Scientist: Our target is large ribosomal subunit protein uL29, from unclassified Acidobacteriota: MKADQLRELTEAELDVQLRDAETQIWKIRFQGATGQTDALPKLRSLRRNMARMRTILKEKESSKAHGG

The starting nanobody, numbered sequentially, is: QVQLQESGGGLVQPGGSLTLSCAASGYTGSITIMGWFRQAPGKENEGVAAIDTASGETTYADSVKGRFTISRDNAKDTVYLRMNSLKPEDTAIYYCASHSFLGRLEPGKDYWGQGTQVTVSS

How does it sit?

Colleague: Mostly along helices. Binder I33, F37 and A50 gather around target W26, while D52 and E57 pair with target K27. In CDR3, H99 and F101 meet target E22, and R104 forms salt bridges with target E11 and D15. All structures and outcomes here are computed, not measured. Each variant is compared with the reference, the best design so far.

Scientist: Gain, loss or no change from S100->R/F101->V?

Colleague: A predicted loss. Binder S100 only grazed target E22, but F101 lay against target L18, R19 and E22. Valine may be too small for that patch, though the variant cannot be placed reliably enough to tell.

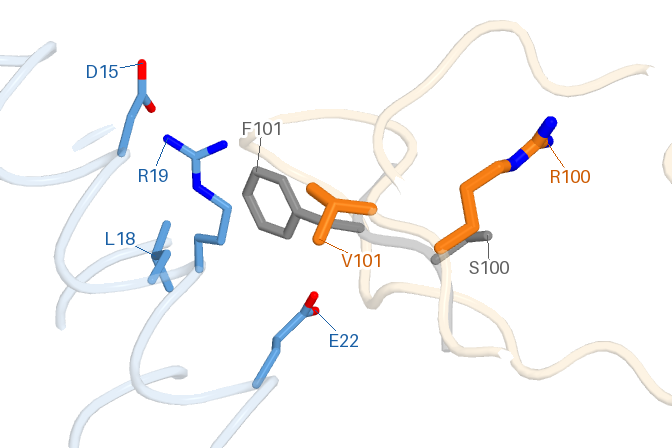
Binder F101->V and S100->R near target L18, R19 and E22, with old side chains gray, new ones orange and target residues blue. In every panel, a dashed line is a polar contact in that particular model; some don't hold up in repeat predictions, and the text doesn't count them.

Scientist: In which direction does G103->Y/R104->H push binding?

Colleague: Nowhere much, by prediction. Histidine gives up R104's salt bridges to target E11 and D15 but hydrogen-bonds to target D15 and E61, perhaps compensating. The tyrosine only brushes D15.

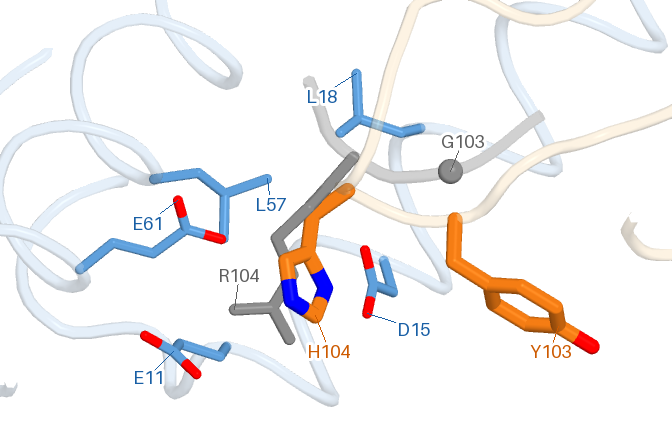
Binder R104->H and G103->Y near target E11, D15 and E61.

Scientist: Is I31->N/D110->W likely to be harmful to binding?

Colleague: Yes, the predicted harm is large. Binder I31 had no consistent target contact and D110 just skimmed target W26. No dependable pose emerges, so the contacts offer no explanation.

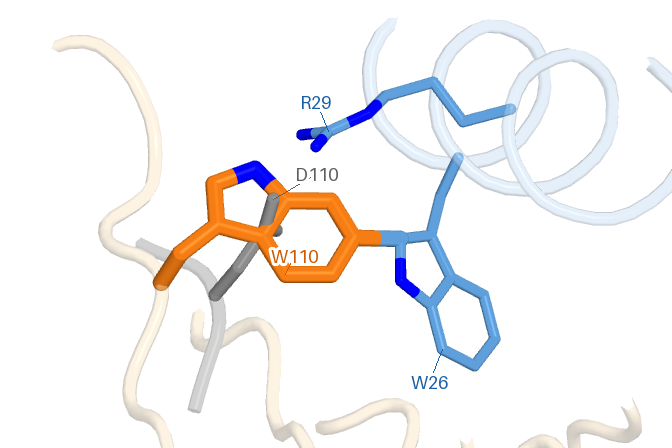
Binder D110->W near target W26 and R29.

Scientist: Which binds more tightly, G103->Q/D110->G or the reference?

Colleague: The reference, by a wide computed margin. Binder G103 had no lasting contact, and the variant's placement is uncertain. Losing D110 is common to both large drops, which is suggestive but not proof.

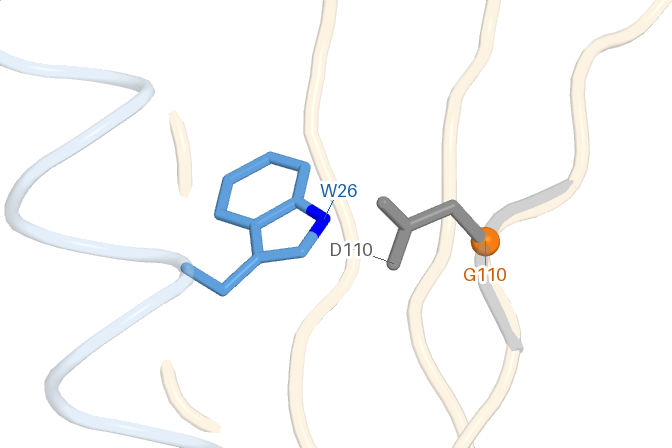
Binder D110->G near target W26.

Scientist: How does F101->V/P107->R affect recognition?

Colleague: Predicted recognition suffers. Of F101's three target partners, valine keeps only R19. Binder R107 now rests on target R54, but that apparently cannot replace the ring's broad coverage.

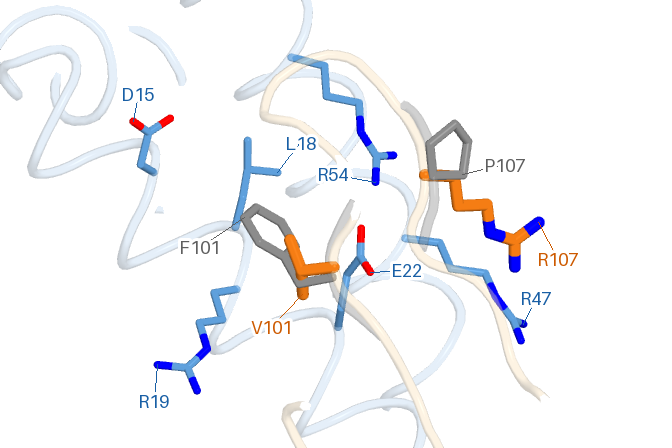
Binder F101->V and P107->R near target L18, R19, E22 and R54.

Scientist: Is T32->S/A50->L affinity-enhancing, affinity-reducing or neutral?

Colleague: Affinity-reducing, as modelled. Leucine adds target K27 to alanine's contacts with W26 and F30. Serine, however, loses threonine's packing against target R19 and T23 and its hydrogen bond to T23, which may outweigh that addition.

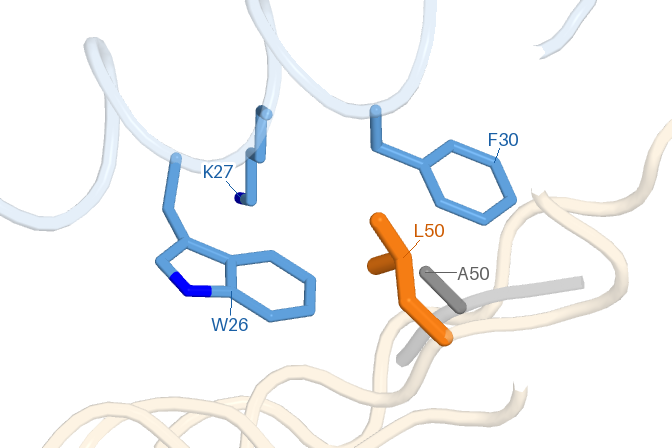
Binder A50->L near target W26, K27 and F30.

Scientist: Does A50->Y/T53->V bring a gain, a loss or no change?

Colleague: A predicted gain, making this the reference. Tyrosine spans target W26, K27 and F30, where a ring suits two aromatics and lysine's hydrocarbon stem. Binder T59 loses contact with F30, and T32 its packing against target T23. Position 53 stays clear of the target, so tyrosine is the likelier cause.

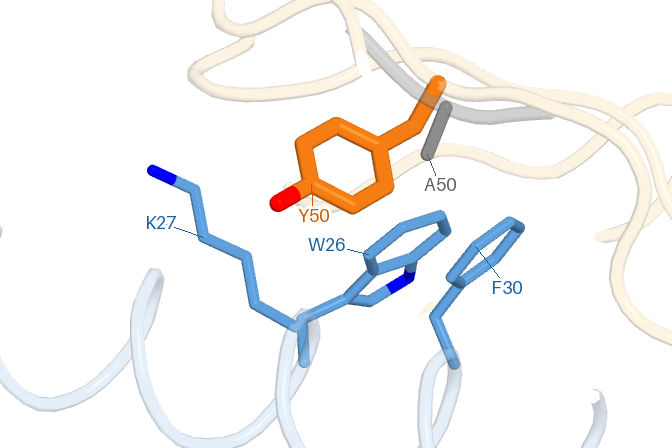
Binder A50->Y near target W26, K27 and F30.

Scientist: Which way does D52->H/S98->P move binding?

Colleague: Sharply downward in the prediction, with no trustworthy pose. Histidine removes the charge that paired binder D52 with target K27. S98 hardly reached target W26, but proline could distort the base of CDR3.

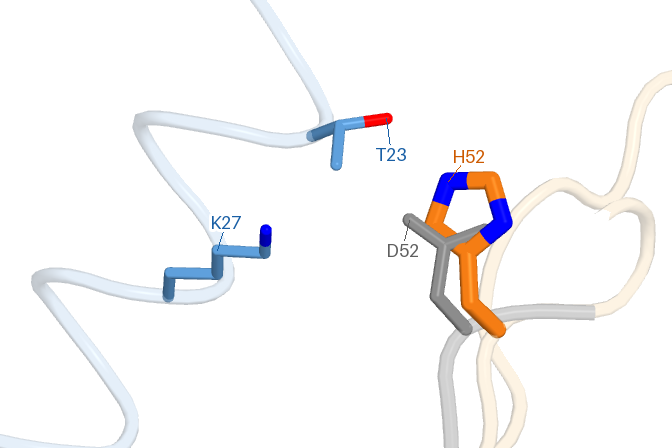
Binder D52->H near target T23 and K27.

Scientist: Should we expect harm from T32->Y/G108->D?

Colleague: Yes, severe predicted harm. Binder G108 hydrogen-bonded to target E22 through its backbone, whereas aspartate puts a negative charge beside that glutamate. Y32 hydrogen-bonds to target R19 instead of T23, and binder G47 loses its backbone bond to target A33. Repulsion and bulk may both contribute.

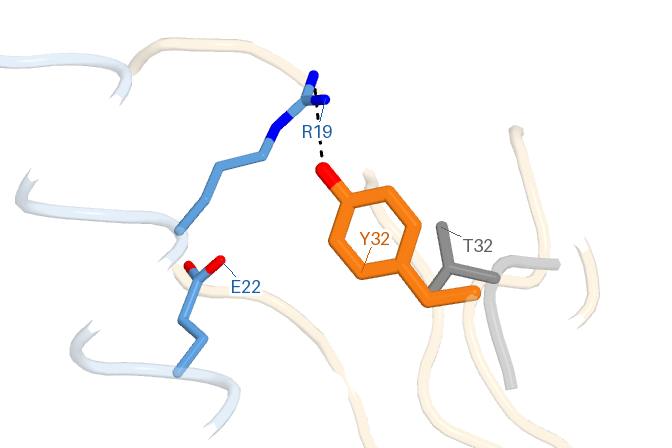
Binder T32->Y near target R19 and E22, with the old binder laid onto the new pose.

Scientist: Compare H99->N/D110->L with the reference: which holds tighter?

Colleague: The reference, by far, in the models. Asparagine keeps target W26 but loses H99's hydrogen bond and packing with target E22. Binder D110 forms a salt bridge with target R29 in this reference, and leucine can only lie against R29 and W26. Either polar loss could be costly.

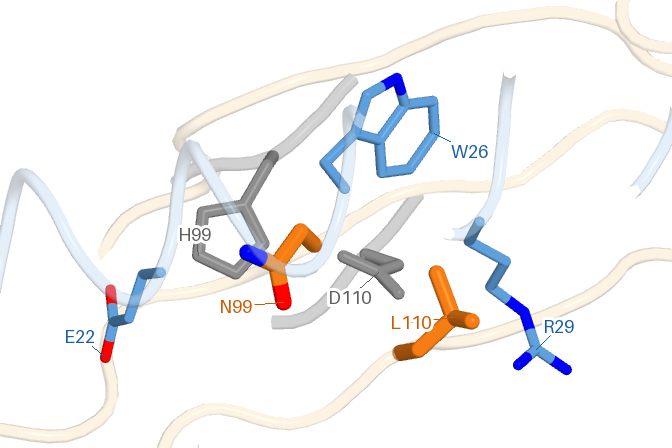
Binder H99->N and D110->L near target E22, W26 and R29.

Scientist: Can you help me understand what H99->R/E106->D does to recognition?

Colleague: It is predicted to suffer badly. Arginine gains a salt bridge to target E22 but approaches the similarly charged target R29. D106 adds a backbone bond to target R54, yet binder T32 loses its hold on target R19 and T23. The longer residue at 99 may unsettle the fit.

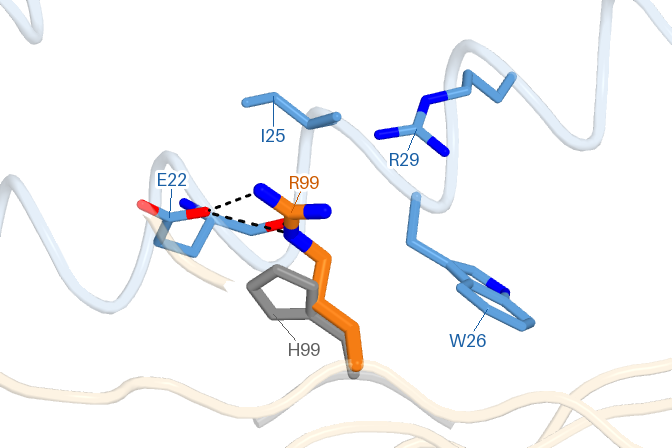
Binder H99->R near target E22, I25, W26 and R29.

Scientist: How would you classify I33->E/G103->Q?

Colleague: As strongly affinity-reducing by computation, and without a credible pose. Binder I33 nestled against target W26 and K27, where burying a carboxylate is probably expensive. G103 only grazed target R54, but glutamine there featured in an earlier large drop too, so it may share the blame.

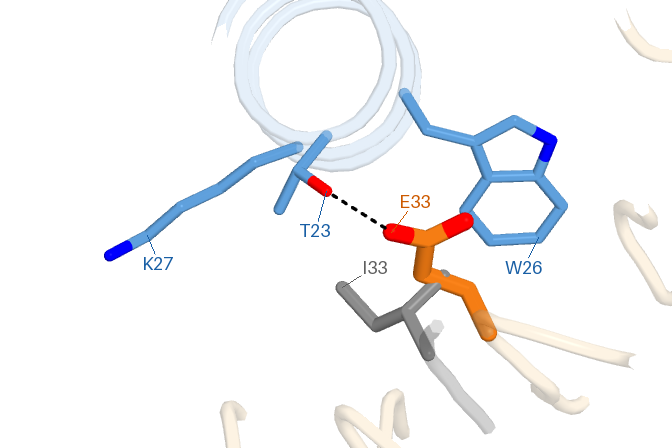
Binder I33->E near target T23, W26 and K27.

Scientist: Gain, loss or no change with H99->K/R104->N?

Colleague: A large predicted loss. Lysine trades H99's hydrogen bond to target E22 for a salt bridge, while asparagine hydrogen-bonds to target D15 but forfeits both of R104's salt bridges. Since the earlier H104 variant held level, I suspect position 99 more.

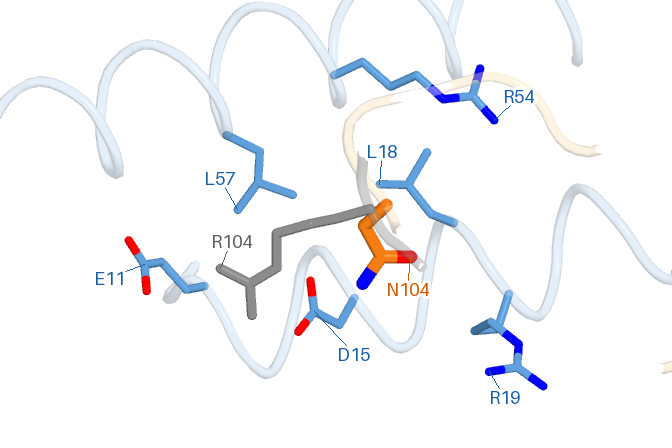
Binder R104->N near target E11, D15, R54 and L57.

Scientist: In which direction does S100->Q/P107->E shift binding?

Colleague: It stays about level in the prediction. Before and after, both positions merely skim target E22, and 107 also target R54. Binder T32 loses its hydrogen bond to target T23, with no evident cost.

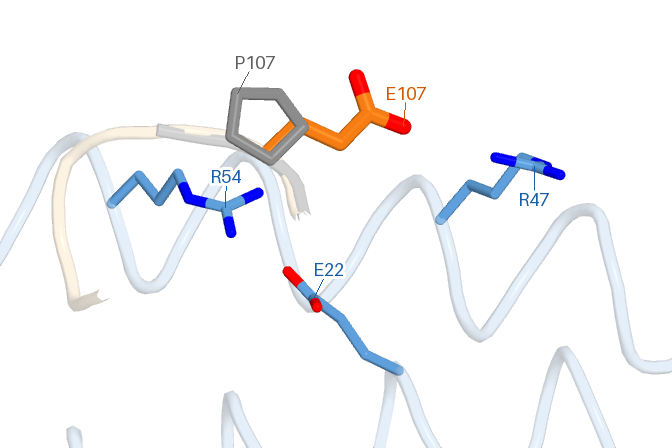
Binder P107->E near target E22, R47 and R54.

Scientist: Is L102->F/L105->N likely to hurt?

Colleague: No, it is predicted to help, and becomes the reference. Neither binder position touches the target consistently in the previous reference or this variant, so contacts don't explain the gain. An effect on CDR3's shape is only a guess.

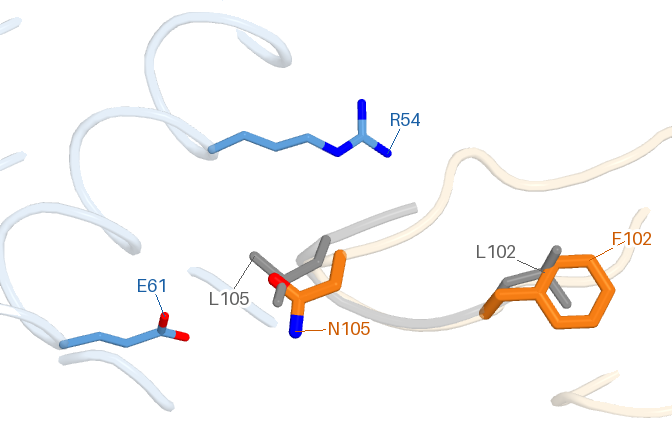
Binder L105->N and L102->F near target R54 and E61.

Scientist: Between Y50->A/N105->F and the reference, which is the tighter binder?

Colleague: The models favor the reference. Phenylalanine gains contacts with target L57, K58 and E61, and binder T59 returns to target F30. But alanine no longer reaches target K27, and the decline is consistent with tyrosine having been useful.

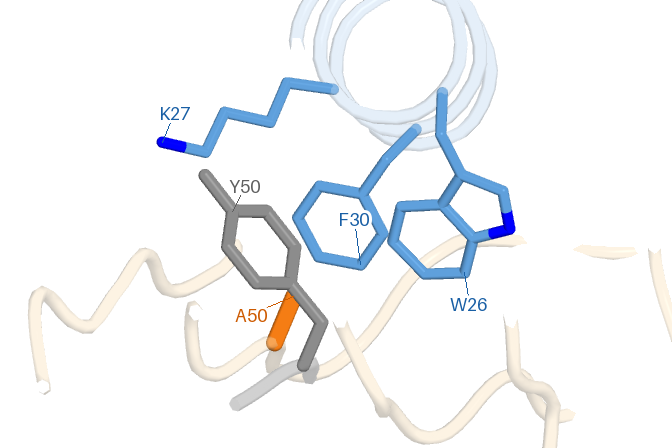
Binder Y50->A near target W26, K27 and F30.

Scientist: What happens to recognition with S100->K/P107->A?

Colleague: Computed recognition is essentially the same. Both binder positions stay at the fringe of target E22, with 107 also near target R54, probably too peripheral for these substitutions to matter.

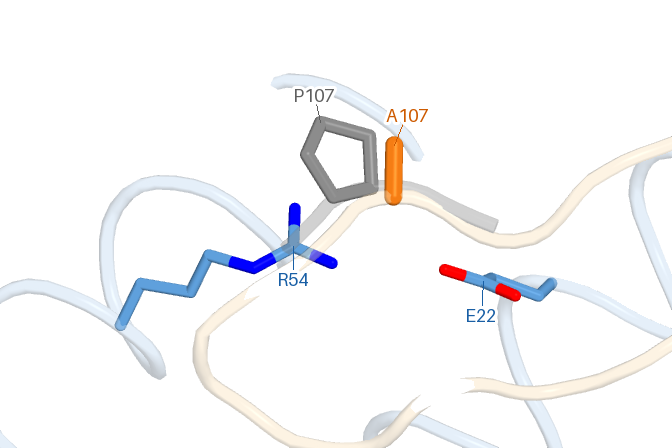
Binder P107->A near target E22 and R54.

Scientist: And is Y50->S/N105->G enhancing, reducing or neutral?

Colleague: It greatly reduces predicted affinity. Serine still meets target W26 and F30 but loses K27, leaving a small polar group against aromatic rings. Glycine, like N105, makes no regular contact, though it could loosen the loop.

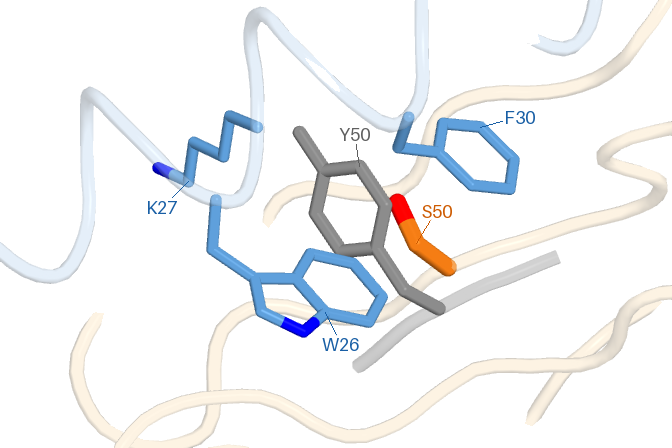
Binder Y50->S near target W26, K27 and F30.

Scientist: Which design is best overall?

Colleague: The one carrying A50->Y/T53->V/L102->F/L105->N. It is predicted to be far better than the start, with moderate confidence in its interface: QVQLQESGGGLVQPGGSLTLSCAASGYTGSITIMGWFRQAPGKENEGVAYIDVASGETTYADSVKGRFTISRDNAKDTVYLRMNSLKPEDTAIYYCASHSFFGRNEPGKDYWGQGTQVTVSS

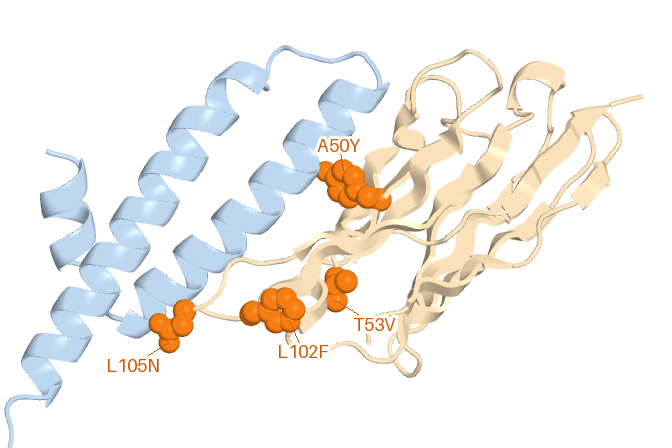
The final complex, with target pale blue, binder pale orange and side chains differing from the start as orange spheres.

Scientist: So what does this target want from a binder?

Colleague: The predictions favor hydrophobic and aromatic cover around target W26, K27 and F30, supplied by binder I33, F37 and Y50, plus F101's ring over target L18, R19 and E22. They favor acids at binder 52 and 57 for target K27 and at 110 for target R29, threonine at 32, and histidine at 99 between target E22 and W26. Binder R104 suits the target's acidic E11, D15 and E61, though histidine seems acceptable. Positions 100 and 107 look tolerant, and F102 with N105 is favored for unclear reasons.

They argue against shrinking binder 50 or 101, replacing H99 or D110, and putting acids at 33 or 108. Since the mutations came in pairs, each single-position preference remains an inference.